# Tuning a nanobody against a HypC/HybG/HupF family chaperone

The nanobody in this study covered a largely hydrophobic surface on a bacterial hydrogenase formation chaperone of the HypC/HybG/HupF family. That surface comprised the target's N-terminus, a turn with its flanking strands, a small loop, and the C-terminal helix and tail.

Target sequence: MCMAIPSQIRSIDGVNATVECFGVSRVVNLMLLPEPAAVGDYVIVQAGGFAMEKLEPADALEALDYFARVLVEP

Starting nanobody: QVQLVESGGGLAKPGGSLRLSCVATGTTSKGPDMGWYRQAPGKDRELVAEIDILGGTNYADSVKGRFTISRDDAKNAVYLQMSDLKSEDTAVYYCNIALLKRRGGAIYMESYWGQGTRVTVSS

All structures and binding outcomes here came from computer prediction, and none was measured. Numbering is sequential along each chain and follows no antibody scheme. Mutations were always in the binder, and each trial was compared with the parent sequence, the best design up to that point.

## Trial 1: T28->D/S29->D/L100->E

Predicted affinity fell with these three acidic substitutions, and no reliable pose emerged. In the parent, CDR3 residue L100 packed against target F22, L71 and V72, while T28 and S29 in CDR1 lay beside target E73. Burying a carboxylate and placing two more near a glutamate could both have been costly.

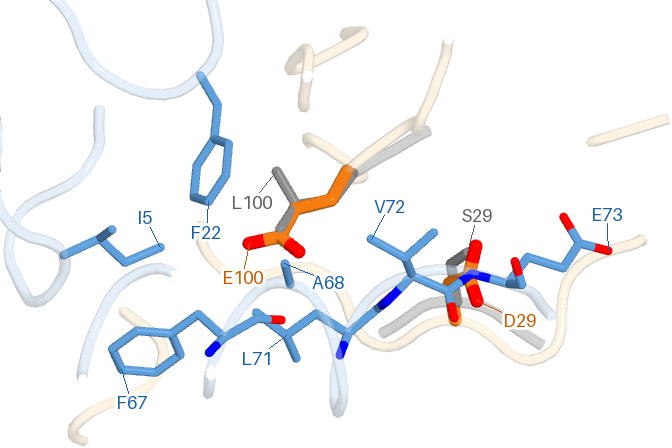
L100->E and S29->D laid onto the parent's pose near target F22, L71 and E73, with old side chains gray, new ones orange and target residues blue. Dashes in these pictures mark polar contacts in a single prediction; the discussion ignores those that don't recur across predictions.

## Trial 2: G26->F/D52->I/L100->I

The calculation disfavored this hydrophobic trio and could not place the variant confidently. G26 had only grazed target E73, but D52 in CDR2 had rested on target M3 and A4. Isoleucine kept position 100 nonpolar, though it branches nearer the backbone and may have fitted differently. No single mutation could be blamed.

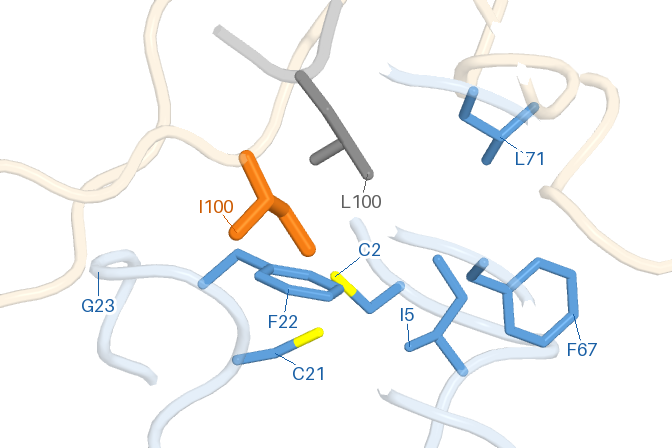
L100->I laid onto the parent's pose near target I5, F22, F67 and L71.

## Trial 3: G26->Y/D33->R/R102->K/Y108->F

These four mutations gave a predicted loss, with the pose left uncertain. The two in CDR3 were conservative, at sites touching target V72 and G23. More drastic was replacing CDR1 residue D33, which had hydrogen-bonded to the backbone of target M1 and C2. Arginine cannot accept such bonds and would plausibly be repelled by a free N-terminus.

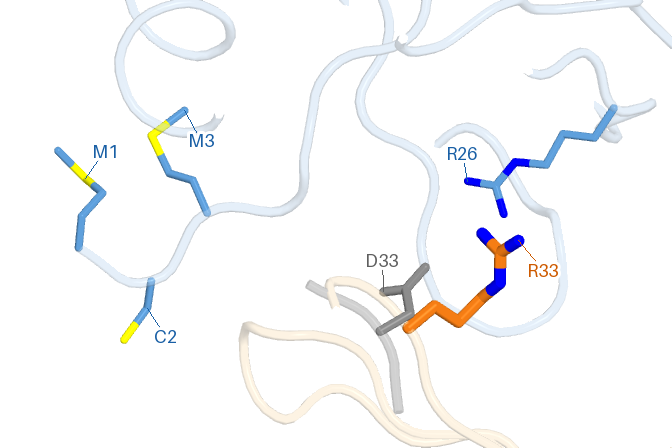
D33->R beside target M1, C2, M3 and R26.

## Trial 4: T27->N

Predicted affinity was essentially unchanged by T27->N, and the parent was retained. Threonine had hydrogen-bonded to target E73, whereas asparagine only brushed it. Binder S29 also lost its contacts with E73, and binder K101 its salt bridge. These particular interactions therefore seemed to contribute little.

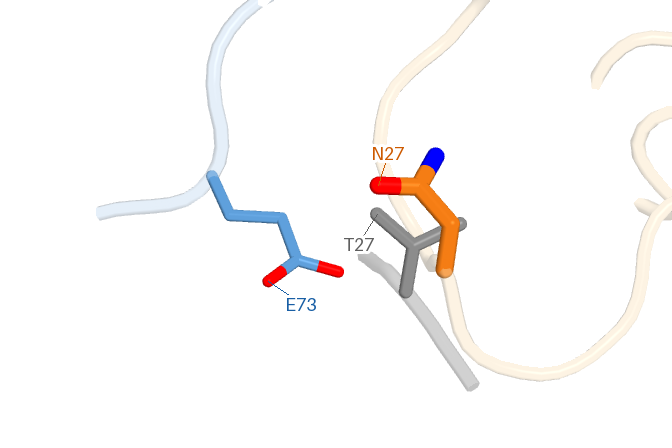
T27->N beside target E73.

## Trial 5: S29->F/I107->F/Y108->F

The three phenylalanines were disfavored by the calculation, which found no dependable pose. S29 had hydrogen-bonded to the backbone of target L71 and E73, which a phenyl ring cannot do. I107 in CDR3 had nestled against target F22, A68 and V72, where a rigid ring may have been too bulky.

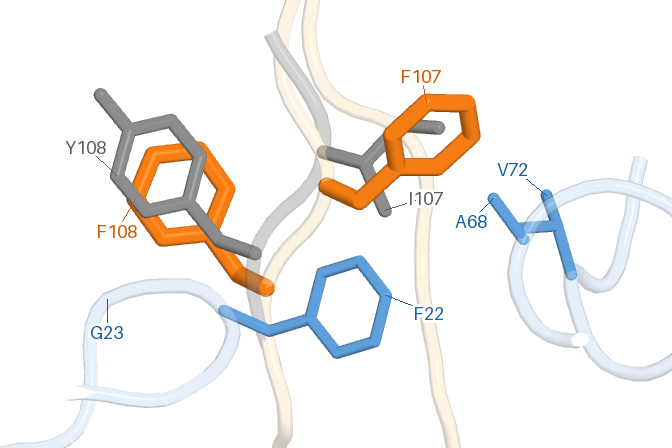
I107->F and Y108->F near target F22, G23, A68 and V72.

## Trial 6: T28->F/E50->N/R102->N

This combination lowered predicted affinity and left the binder's placement unresolved. T28 and R102 had made only glancing contact with the target's tail, while E50 in CDR2 lay against target M3. Asparagine shortened that side chain and removed a negative charge near the target's N-terminus, one possible cause.

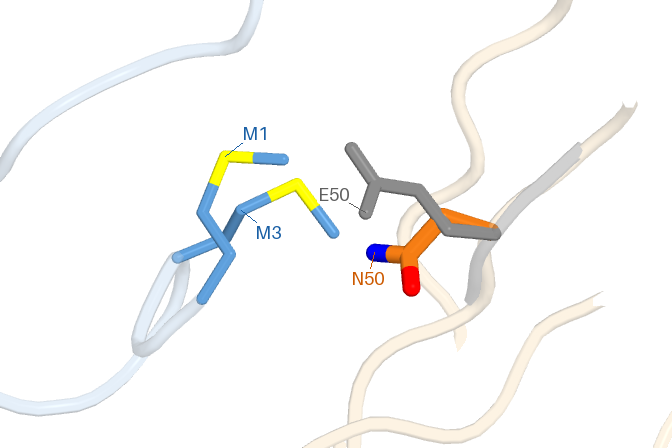
E50->N laid onto the parent's pose near target M1 and M3.

## Trial 7: G26->M/T27->E/K30->W/D33->I

A predicted loss followed this rewrite of CDR1, without a trustworthy pose. K30 had packed against target L71 and shared a backbone hydrogen bond with it, an arrangement tryptophan might have crowded. Glutamate at 27 brought like charge toward target E73, and isoleucine at 33 removed the group that bonded to the target's N-terminal backbone.

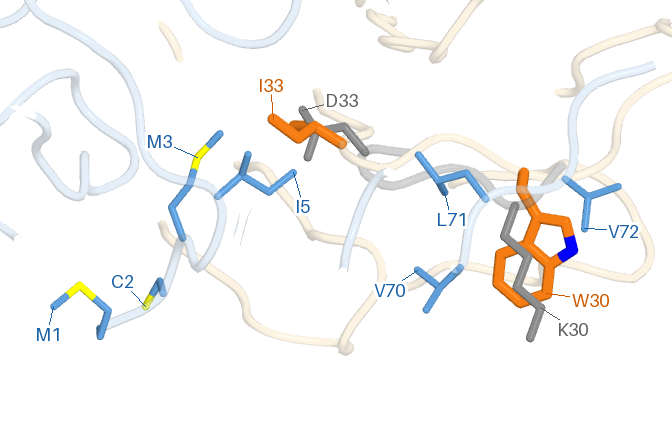
D33->I and K30->W near target M1, C2 and L71.

## Trial 8: G26->Y/E50->W/D52->Y/R102->H

Predicted affinity dropped with these four ring-bearing residues, and the complex could not be modelled with confidence. G26 and R102 had been peripheral, but E50 and D52 lay directly against target M3, with D52 also touching A4. Large aromatics there may have left too little room for the target's N-terminal segment.

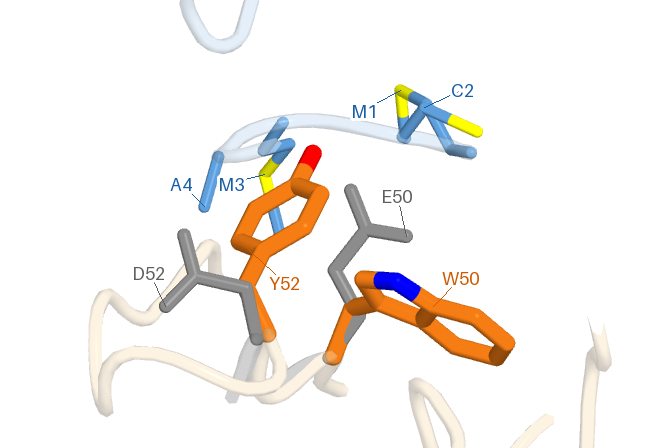
D52->Y and E50->W laid onto the parent's pose near target M1 through A4.

## Trial 9: D33->E/D52->N/R102->E

The calculation disfavored this set too, offering no firm pose. Glutamate kept the charge of D33 but lengthened its reach toward target M1 and C2, while asparagine kept the shape of D52 without its charge. The site may demand both exact length and charge, although the charge reversal at 102 was another candidate.

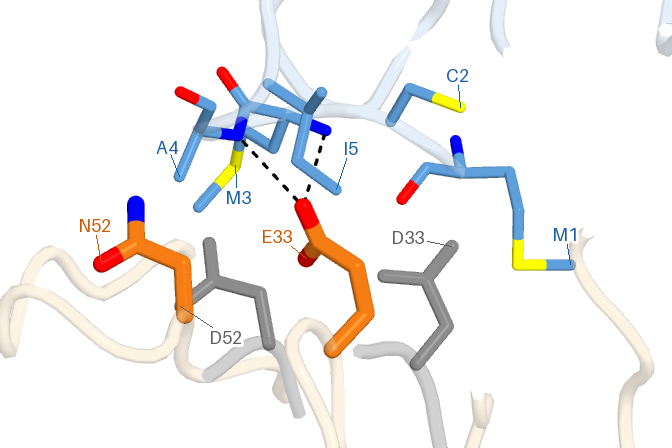
D33->E and D52->N near target M1 through I5.

## Trial 10: K30->R/N58->G/Y108->Q/M109->Y

These four mutations produced a large predicted gain and became the parent sequence. In CDR3, M109 had packed against target C2 and V24. Tyrosine kept those contacts and the backbone hydrogen bond to target F22, while adding packing against M1 and F22. Its broad ring plausibly bridged the target's N-terminus and turn more fully.

The other three sites gave up interactions. R30 still leaned on target L71 but lost the backbone bond, G58 scarcely reached target A47, and Q108 only skimmed target F22 and G23. Elsewhere, binder E50 gained a hydrogen bond to the target M1 backbone and binder T28 one to target E73, while binder S29 lost its two. Y109 was an attractive explanation, but it was not tested alone.

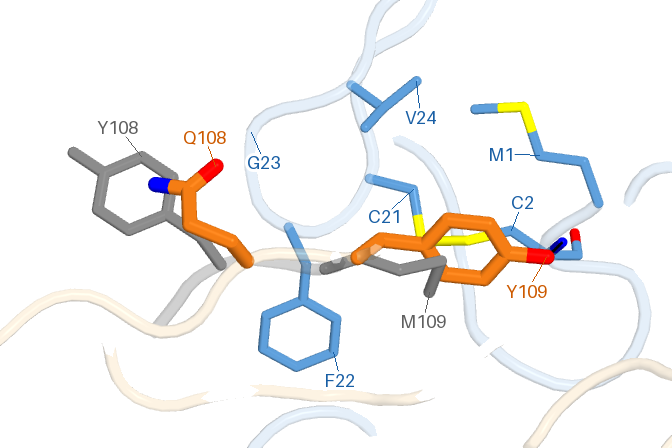
M109->Y and Y108->Q near target M1, C2, F22, G23 and V24.

## Trial 11: L54->F

Predicted affinity rose with L54->F, which was carried forward. Leucine at this CDR2 position had touched target A4, and phenylalanine also reached F67 on the target's helix. Binder L100 gained contact with F67 as binder I53 lost it. This single mutation earned the credit, probably because its ring spanned two nonpolar parts of the target.

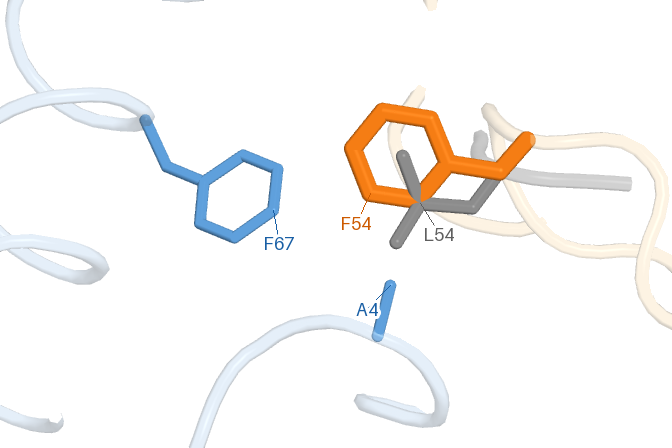
L54->F beside target A4 and F67.

## Trial 12: K101->R/Q108->Y/Y109->M

Predicted affinity fell sharply with this set, which restored two starting residues. R101 preserved the salt bridge to target E73, and Y108 regained packing on target G23. M109, however, lost tyrosine's packing against target M1 and F22 and its hydrogen bond to the C2 backbone. Binder L100 also slipped from target I5, while binder E50 reached target A47. This strengthened the case for Y109 without isolating it.

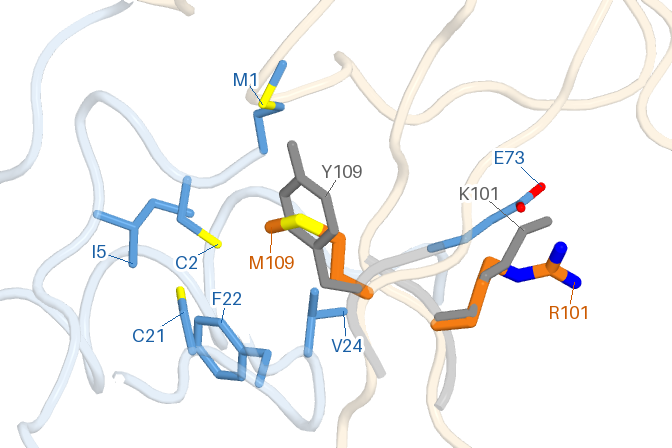
Y109->M and K101->R near target M1, C2, F22, V24 and E73.

## Trial 13: R30->I/P32->L/D33->I/E110->T

The calculation strongly disfavored these mutations and settled on no convincing pose. R30 had contacted target L71, P32 had fitted against target I5 and L71, and E110 had no stable contact. D33, by now bonded to the backbone of target C2 and M3, became a residue unable to supply those bonds. Losing proline may also have loosened CDR1.

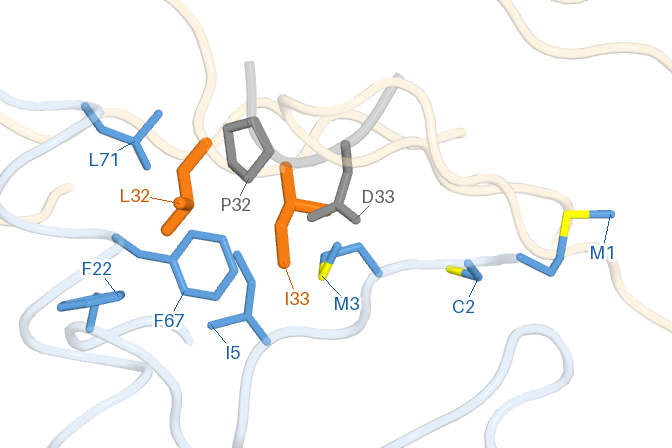
P32->L and D33->I near target M1, C2, M3, I5 and L71.

## Trial 14: T27->G/S29->R/R102->P/Y109->N

This variant suffered a large predicted loss, and its pose was indeterminate. T27 and S29 had contacted target E73, and R102 had grazed target V72. Asparagine was probably too short and polar to replace Y109 across target M1, C2, F22 and V24, although proline at 102 could also have distorted CDR3.

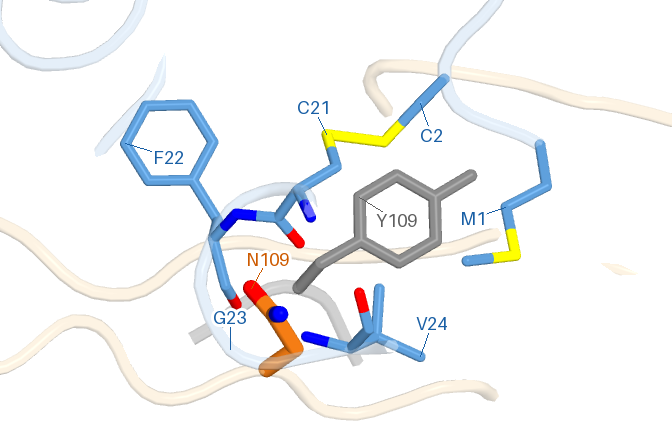
Y109->N laid onto the parent's pose near target M1, C2, F22 and V24.

## Trial 15: T28->S

T28->S left predicted affinity about level and was not adopted. Both residues hydrogen-bonded to target E73 through their own backbone, so threonine's methyl group appeared dispensable.

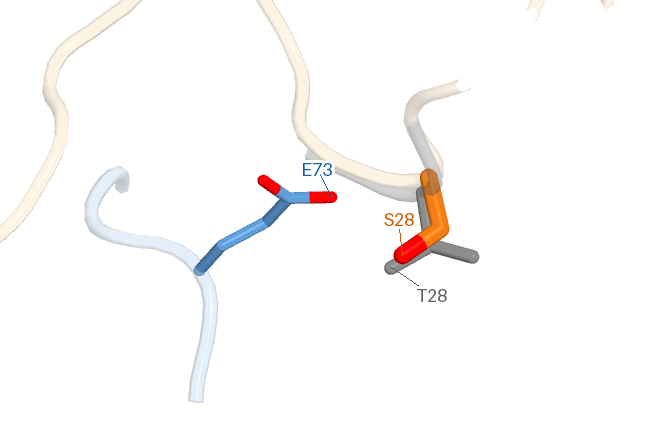
T28->S beside target E73.

## Trial 16: T28->S/S29->R/G31->P

The calculation favored these three CDR1 mutations, and they were kept. S28 held its backbone bond to target E73 and added packing against P74. Serine at 29 had simply rested on target E73, whereas arginine also packed against L71 and bonded to E73 through its own backbone. Like the glycine before it, P31 made no lasting contact, but it may have stiffened the loop.

Binder L99 and K101 gained packing on target E73, while the T27 hydrogen bond and K101 salt bridge disappeared. Since T28->S alone was neutral and S29->R had also appeared in a losing set, the gain could be assigned only to the combination.

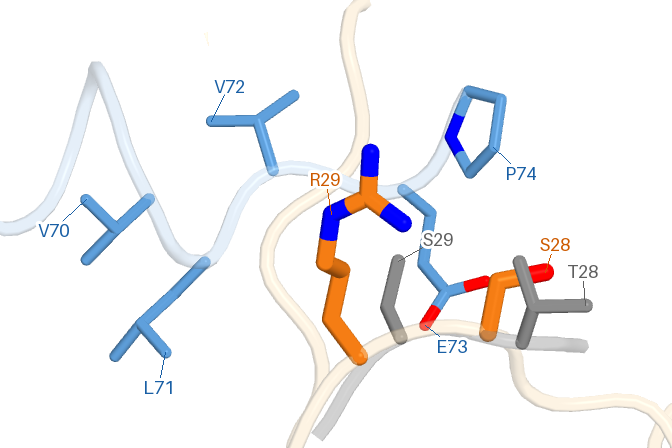
S29->R and T28->S near target L71, E73 and P74.

## The resulting design and what the target wants

The best design carried T28->S/S29->R/K30->R/G31->P/L54->F/N58->G/Y108->Q/M109->Y. Its predicted affinity was far above that of the starting nanobody, and its interface was modelled with confidence.

Final nanobody: QVQLVESGGGLAKPGGSLRLSCVATGTSRRPPDMGWYRQAPGKDRELVAEIDIFGGTGYADSVKGRFTISRDDAKNAVYLQMSDLKSEDTAVYYCNIALLKRRGGAIQYESYWGQGTRVTVSS

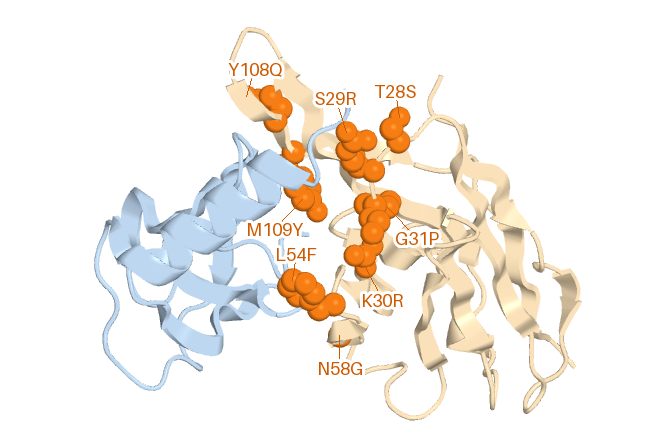
The whole final complex, with the target pale blue, the binder pale orange and side chains that differ from the start as orange spheres.

The predictions favored aromatic side chains at two binder positions: phenylalanine at 54, spanning target A4 and F67, and tyrosine at 109, covering target M1, C2, I5 and V24 and bonding to the C2 backbone. Aliphatic L100 and I107 covered the hydrophobic patch around target F22 and V72, while P32 rested on target I5.

Around the target's N-terminus, they favored keeping acidic D33, E50 and D52. Along its tail, packing and backbone hydrogen bonds from S28, R29 and L100 appeared to matter more than a salt bridge to target E73.

The changes to avoid, by these predictions, were replacing that acidic trio, shrinking Y109, altering L100 or I107, and adding acids near target E73. Each was tested only alongside other mutations, so these cautions remained inferences.